The target was a gamma carbonic anhydrase family protein.

Target sequence: MVPYKEISPKLDNSVFLADGARVVGDVVMEKNGSVWFNAVVRGDVHSIYIGENTNIQDNALIHCTFKKFPTKIGKNVSIGHLAIVHGCTIENGCLIGMGAIIMDDAVIGEDSIVGAGSIVTQGVKIPPRSLVIGSPAKVIRQVTDKEVEGILATTLRYLEYAKGFDFTVG

Starting minibinder sequence: QSLSAAEMLGLARLISARVQFFYEYGKKNGISLKDSYELFKKKYPKAFDNPNVSKYFDKIFKDNDDDDDDDLVIKLLIYF

A model of the two together, with the target as the first chain:
Amino acid sequence: MVPYKEISPKLDNSVFLADGARVVGDVVMEKNGSVWFNAVVRGDVHSIYIGENTNIQDNALIHCTFKKFPTKIGKNVSIGHLAIVHGCTIENGCLIGMGAIIMDDAVIGEDSIVGAGSIVTQGVKIPPRSLVIGSPAKVIRQVTDKEVEGILATTLRYLEYAKGFDFTVG
Amino acid sequence: QSLSAAEMLGLARLISARVQFFYEYGKKNGISLKDSYELFKKKYPKAFDNPNVSKYFDKIFKDNDDDDDDDLVIKLLIYF
Repeated sequence: MVPYKEISPKLDNSVFLADGARVVGDVVMEKNGSVWFNAVVRGDVHSIYIGENTNIQDNALIHCTFKKFPTKIGKNVSIGHLAIVHGCTIENGCLIGMGAIIMDDAVIGEDSIVGAGSIVTQGVKIPPRSLVIGSPAKVIRQVTDKEVEGILATTLRYLEYAKGFDFTVG
Repeated sequence: QSLSAAEMLGLARLISARVQFFYEYGKKNGISLKDSYELFKKKYPKAFDNPNVSKYFDKIFKDNDDDDDDDLVIKLLIYF
């Protein structure tokens, strides 16, 4: 964990930090969260909030826009490998596919899936339970109840993966 | 050989664009996601010259031959 201008991250004791993970500045992470290999969560220009059971996968980047756009990520969210989540809101129970980009002031509504490699452009508001793909991303259908259960299963799987390393932040 | 991070990102974007196209085409024309893929693979073979793309689609369809289109879309978009 890395302080920035005397502000240090506030991570629950249960949060898993993999090797190479960088968590900087004004970051709050709730219980059972995880930051995986070489991911960067950098709260140096605005605040970052990350809810319970949320995983930030390998090489993902979580950042903000200076004093203008914080980043807020809800509970039970999976942020896929190489994703960029920048100055936006990801509501509870979402899956952000690998390599996806979520831009400033966008909102990904609860229980939604952003497909791998998709780009959600600035200011776009995605309704709850949306399957979104493309560059620029478009809603192509509604997420089903089975798929909502699958997203939750993914977050639980990452919690189990973290337990395999048998350590905690503190 | 393993793919670089840049190659993985490019591949993910191409796969997502293909999934979007085949899903929407299939819904409009009343054919399955798999049949849309096979149709365009035959009609425009140069568009599928990247073996990493075609192998990925072929593997997902082979491994999940009982799945409907909605299940296949999710698997194509998250198993990469």

All structures and effects on binding described here came from computational prediction, and none was measured in a laboratory.

## Trial 1

The starting design, the first template, received R13->S, V19->H and Y23->R. R13 had touched target G117, V19 had grazed I133, and Y23 had covered I140 and R141. Predicted binding was diminished in the mutant. It could not be placed reliably, perhaps because polar groups now faced the target's isoleucines.

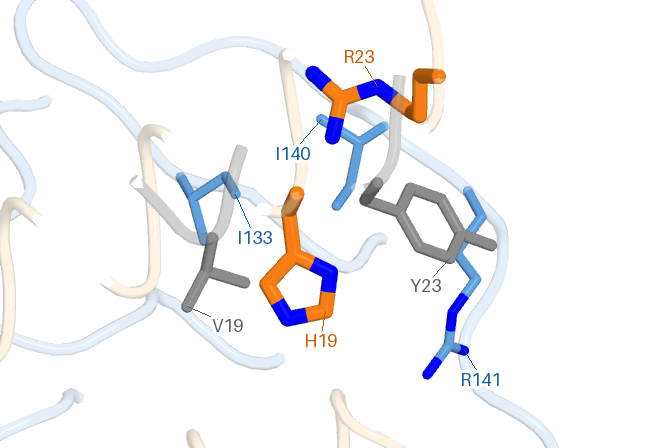
Y23->R and V19->H overlaid on the template pose near target I133, I140 and R141, with old side chains gray, new ones orange and target residues blue. The close-ups each come from a single predicted structure, whose polar contacts are dashed; the text follows the consensus of the predictions, so the two can differ.

## Trial 2

A12->L, Q20->L and L77->I replaced residues touching target A116, I133, and both G115 and I133, respectively. These substitutions greatly reinforced the modelled interaction, and the variant became the template. Binder L12 reached target M98, L20 added G134 and K138, and I77 added L131 and a backbone hydrogen bond with A116. Binder R13 gained hydrogen bonds to the target backbone at G99 and G117, although S16 lost its bond to A116 and D71 its salt bridge with K146. Broader nonpolar packing probably helped.

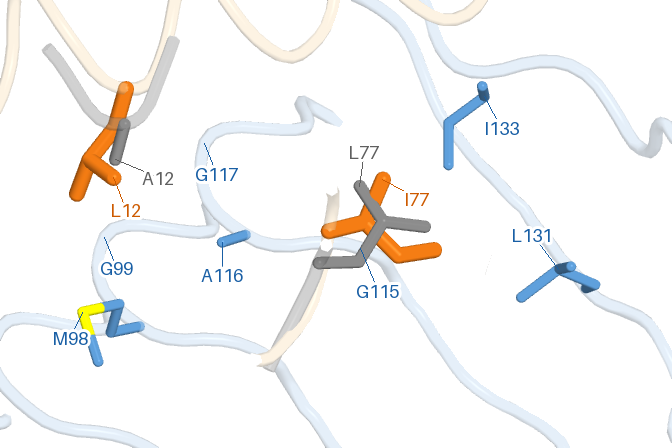
L77->I and A12->L beside target M98, A116, L131 and I133.

## Trial 3

R13->M, L20->R and Y23->Q altered the arginine bonded to target G99 and G117 and the residues covering target I133 and I140. Introducing them was predicted to lower binding sharply. No dependable binding mode emerged. Methionine cannot reproduce arginine's hydrogen bonds, and the two polar replacements probably suited the isoleucines poorly.

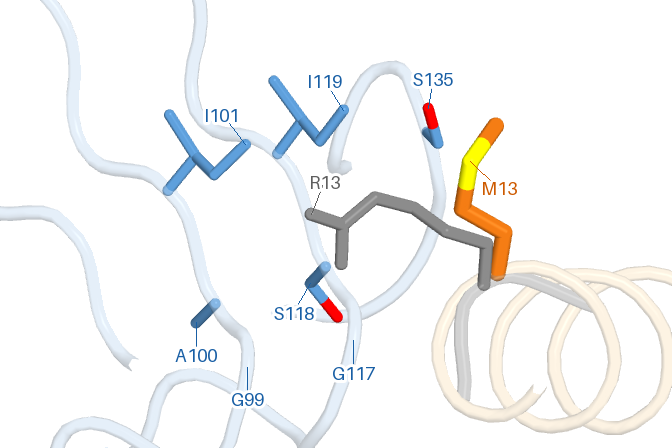
R13->M overlaid on the template pose near target G99, I101 and G117.

## Trial 4

Y56->H, V73->L and F80->Q were combined. Y56 had lacked a steady partner, whereas V73 had touched target I140 and F80 target M98. Of template and variant, the template was by far the better predicted binder. The variant's placement was uncertain, and the contacts did not reveal which substitution was responsible.

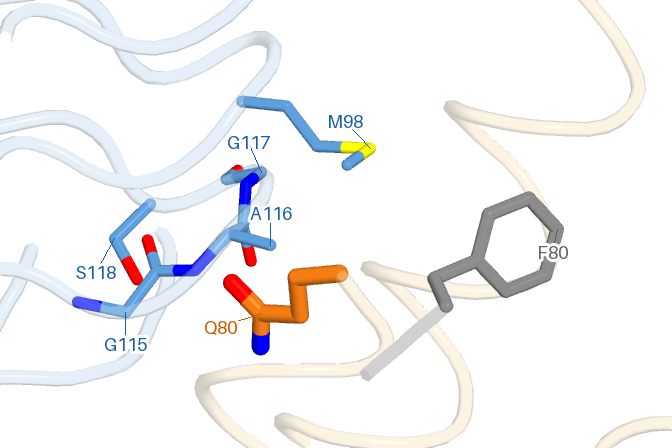
F80->Q overlaid on the template pose near target M98 and A116.

## Trial 5

L9->K and L20->F replaced one leucine resting on target L82 and another on I133, G134 and K138. In their presence, modelled binding appeared greatly diminished. No reliable complex was obtained, possibly reflecting a charge beside target L82 or a rigid ring crowding I133.

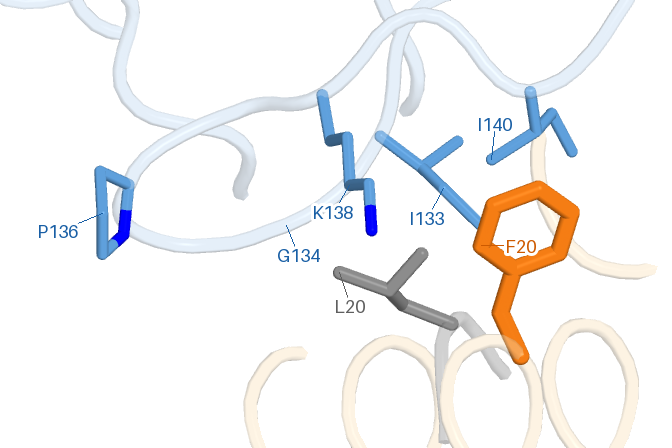
L20->F overlaid on the template pose near target I133, G134 and K138.

## Trial 6

L9->N, V73->W and F80->Y changed residues lying against target L82, I140 and M98, respectively. The variant was expected to bind far less avidly than the template. Its position was unresolved. Asparagine may have weakened nonpolar packing, and tryptophan may have overfilled the space left by valine.

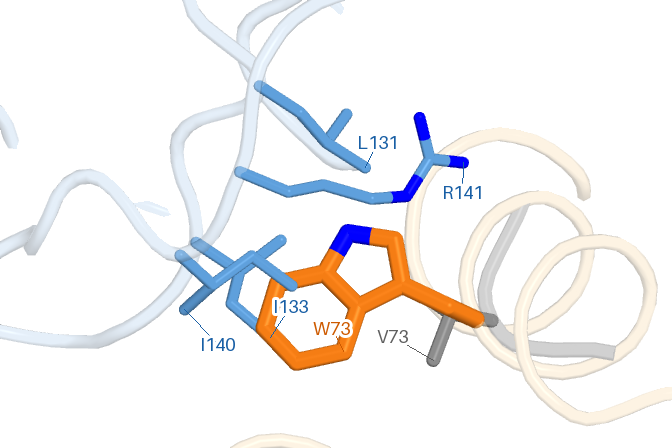
V73->W overlaid on the template pose near target L131, I133 and I140.

## Trial 7

L12->I, L20->M and I77->V reshaped the nonpolar side chains covering target M98, I133 and L131. The mutant showed diminished computed binding. Binder I12 added target A116 and M20 exchanged G134 for I140, while the shorter V77 lost L131. Binder S16 regained its bond to target A116, but R13 lost those to G99 and G117. The losses plausibly outweighed the gains.

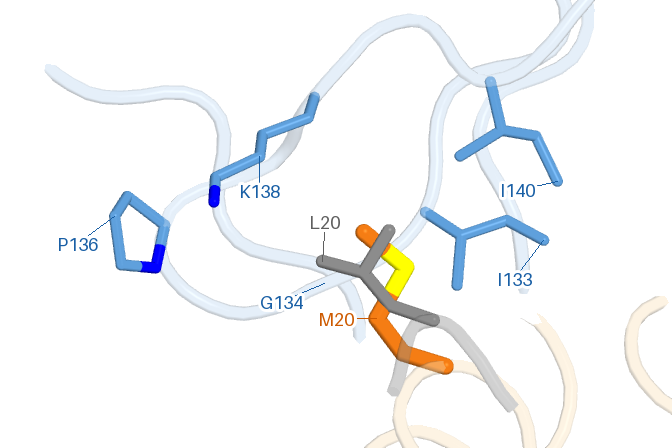
L20->M beside target I133, K138 and I140.

## Trial 8

L20->Q replaced the leucine on target I133, G134 and K138, and Y79->P changed a loop residue without a steady contact. Owing to this pair, the predicted interaction was reinforced, and the variant became the template. Binder Q20 hydrogen-bonded to the target backbone at I133 and P136, and binder E24 met target I140. P79 had no consistent partner but may have stiffened the tail.

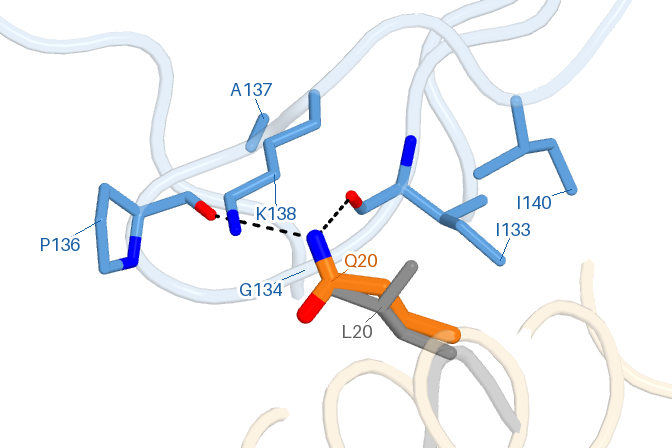
L20->Q beside target I133, G134 and P136.

## Trial 9

I74->E, I77->T and F80->Y came together. I74 had touched target L131 and E147, I77 had lain on G115, L131 and I133, and F80 no longer had a steady partner. Introducing them lowered predicted binding severely. The variant lacked a credible placement, probably because polar groups faced target L131 and a negative charge approached E147.

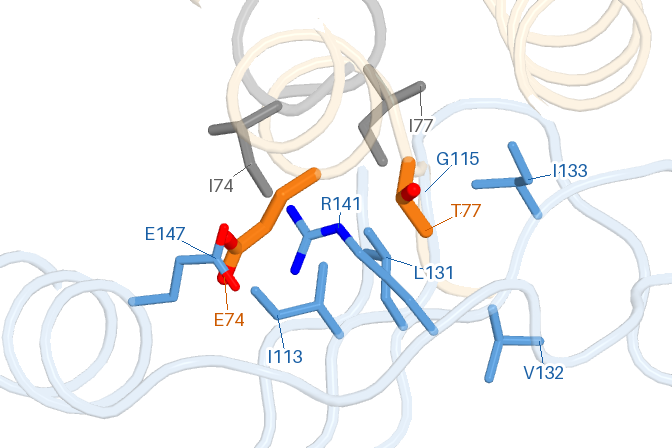
I77->T and I74->E overlaid on the template pose near target L131, I133 and E147.

## Trial 10

L12->A, A17->R and Q20->N changed residues that had, respectively, touched target M98, grazed G134, and bonded to I133 and P136. Of the two designs, the template was much the better predicted binder. Binder R17 reached target S135, but A12 touched A116 instead of M98, N20 lacked glutamine's hydrogen bonds, and R13 lost its bond to G99. The shortened side chains probably lacked reach.

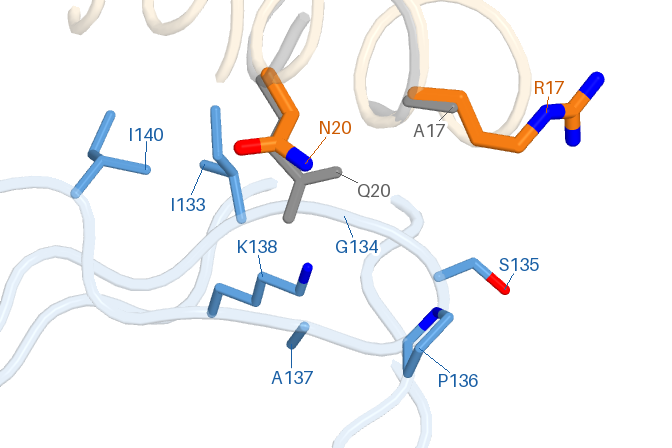
Q20->N and A17->R beside target I133, S135 and P136.

## Trial 11

L12->M, D70->N and I77->E altered the contact with target M98, the salt bridge with R141 and the packing against G115, L131 and I133. With them present, computed binding appeared much weaker. No trustworthy arrangement was found, plausibly because the salt bridge was removed and a carboxylate faced a nonpolar surface.

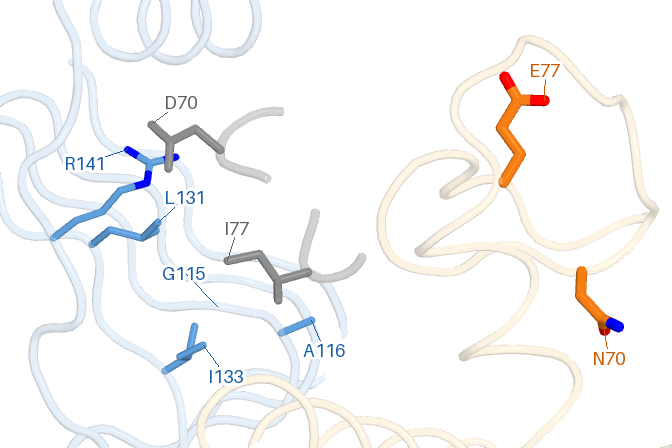
I77->E and D70->N overlaid on the template pose near target L131, I133 and R141.

## Trial 12

R13->G, E24->D and K27->Y all lay in the binder's first helix. R13 had bonded to target G99 and G117, E24 had touched target I140, and K27 had no steady partner. The variant was predicted to bind far less avidly than the template. It could not be positioned with confidence. Glycine removed arginine's bonding groups and may also have loosened the helix.

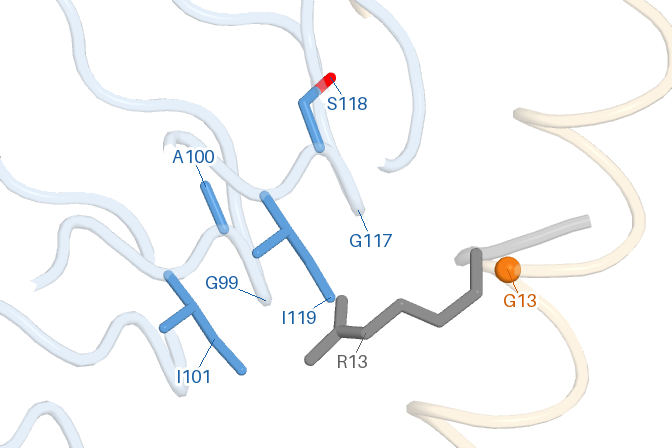
R13->G overlaid on the template pose near target G99, G117 and I119.

## Trial 13

Q20->M and I74->S, accompanied by K27->Y, replaced the glutamine bonded to target I133 and P136 and the isoleucine on target L131 and E147. Predicted binding of the mutant was greatly diminished. Its binding mode was unclear, but methionine lacks glutamine's amide, and serine was probably too small and polar to cover target L131.

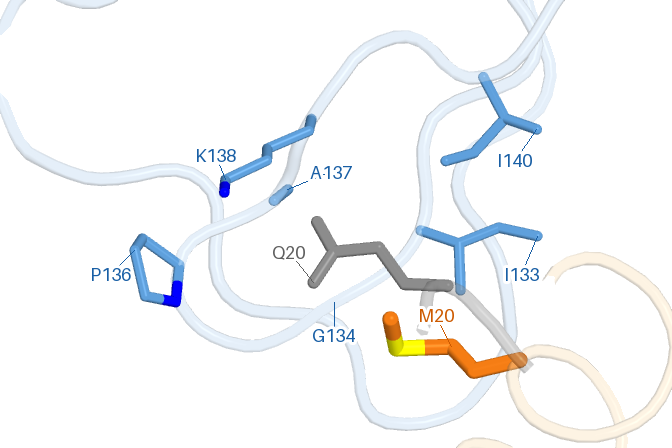
Q20->M beside target I133, G134 and P136.

## Trial 14

L12->H, Q20->E and Y23->Q changed the partners of target M98, the I133 and P136 backbone, and I140. Together they severely undermined the modelled interaction. No convincing complex resulted. Charged glutamate cannot donate hydrogen bonds to backbone carbonyls, and the other substitutions probably reduced nonpolar coverage.

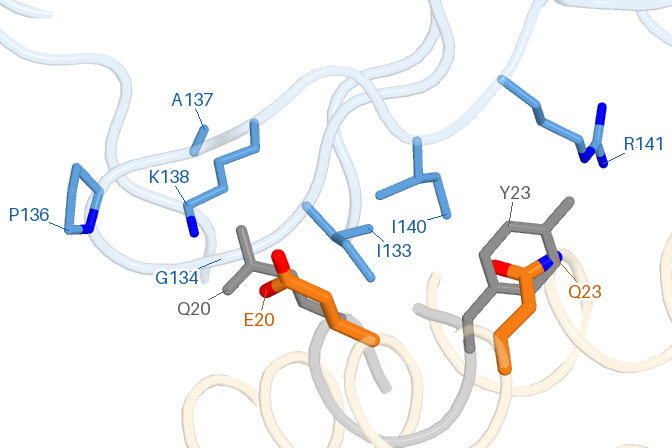
Q20->E and Y23->Q beside target I133, P136 and I140.

## Trial 15

Q20->A, V73->E and I77->W were combined. Q20 had bonded to the target backbone, V73 had grazed target L131 and I140, and I77 had covered target G115, L131 and I133. Introducing them was expected to lower binding greatly. Binder W77 reached target I113 and Y23 bonded to the I140 backbone, but A20 and E73 made little contact. The binder shifted, perhaps to accommodate tryptophan, and its D70 lost the salt bridge with target R141 while I74 left L131.

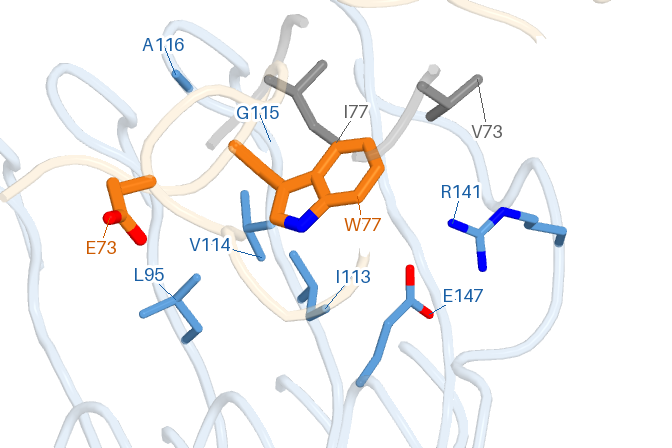
I77->W and V73->E beside target I113, G115 and R141.

## Trial 16

A17->D, Q20->L and I78->L replaced an alanine grazing target G134, the glutamine bonded to I133 and P136, and a loop isoleucine skimming L95 and I113. Of the two designs, the variant was the better predicted binder and became the template. Binder D17 hydrogen-bonded to the backbone and side chain of target S135, L20 rested on I133 and K138, and L78 settled against L95 and I113. These gains probably offset the lost glutamine bonds.

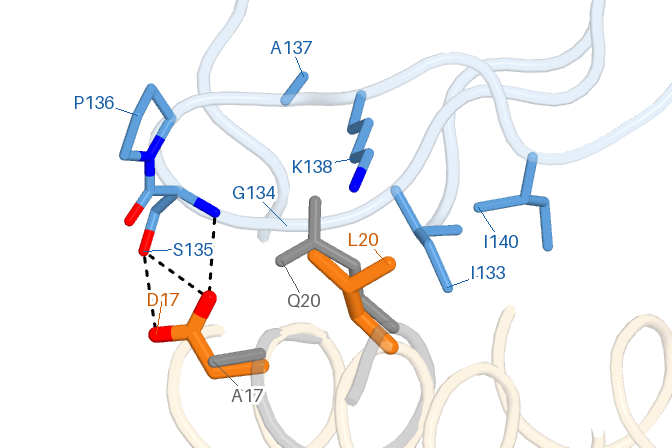
Q20->L and A17->D beside target I133, S135 and K138.

## Trial 17

A5->K and F40->V changed helical residues without steady target contacts, and F80->Q replaced one that had only brushed target M98. In their presence, modelled binding appeared enhanced, and all three were kept. Binder K5 hydrogen-bonded to target N59 and lay against L82, while binder D71 recovered its salt bridge with target K146. V40 and Q80 had no consistent partners, so lysine may have contributed by extending the interface, although it was not tested alone.

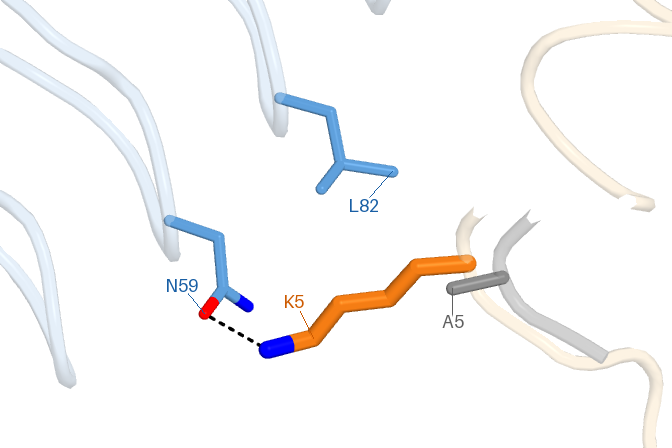
A5->K beside target N59 and L82.

## Resulting design and target preferences

The trial 17 variant was the best overall, with far stronger predicted binding than the start.

Final sequence: QSLSKAEMLGLLRLISDRVLFFYEYGKKNGISLKDSYELVKKKYPKAFDNPNVSKYFDKIFKDNDDDDDDDLVIKLILPQ

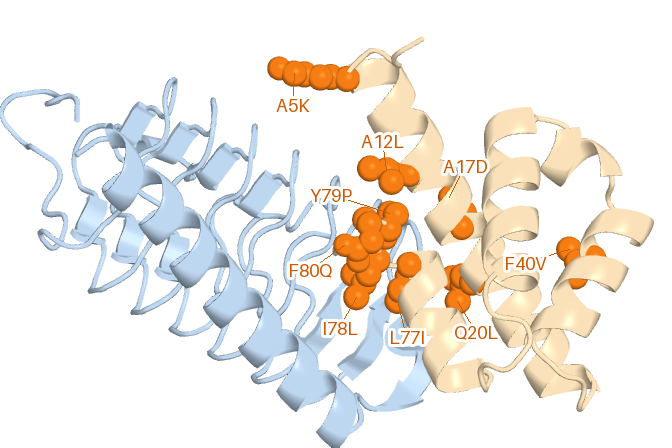
The whole final complex, with the target pale blue, the binder pale orange and side chains that differ from the start as orange spheres.

Because substitutions always came in groups, preferences at single positions remained inferences. The predictions favored nonpolar coverage of the target's strands, with binder I74 and I77 on L131, I77 also on I133, Y23 on I140, and L78 on I113. Binder L9 and L12 covered target loop residues L82 and M98. Position 20 accepted either leucine for packing or glutamine for hydrogen bonds to the target backbone.

Around this core, the predictions favored polar side chains with specific partners: binder R13 with the target backbone at G99 and G117, D17 with S135, K5 with N59, and acidic D70 and D71 with R141 and K146. They disfavored combinations that removed binder R13, placed polar or charged replacements at positions 9, 23, 74 or 77, shortened I77, or put bulky aromatic rings at positions 20, 73 or 77.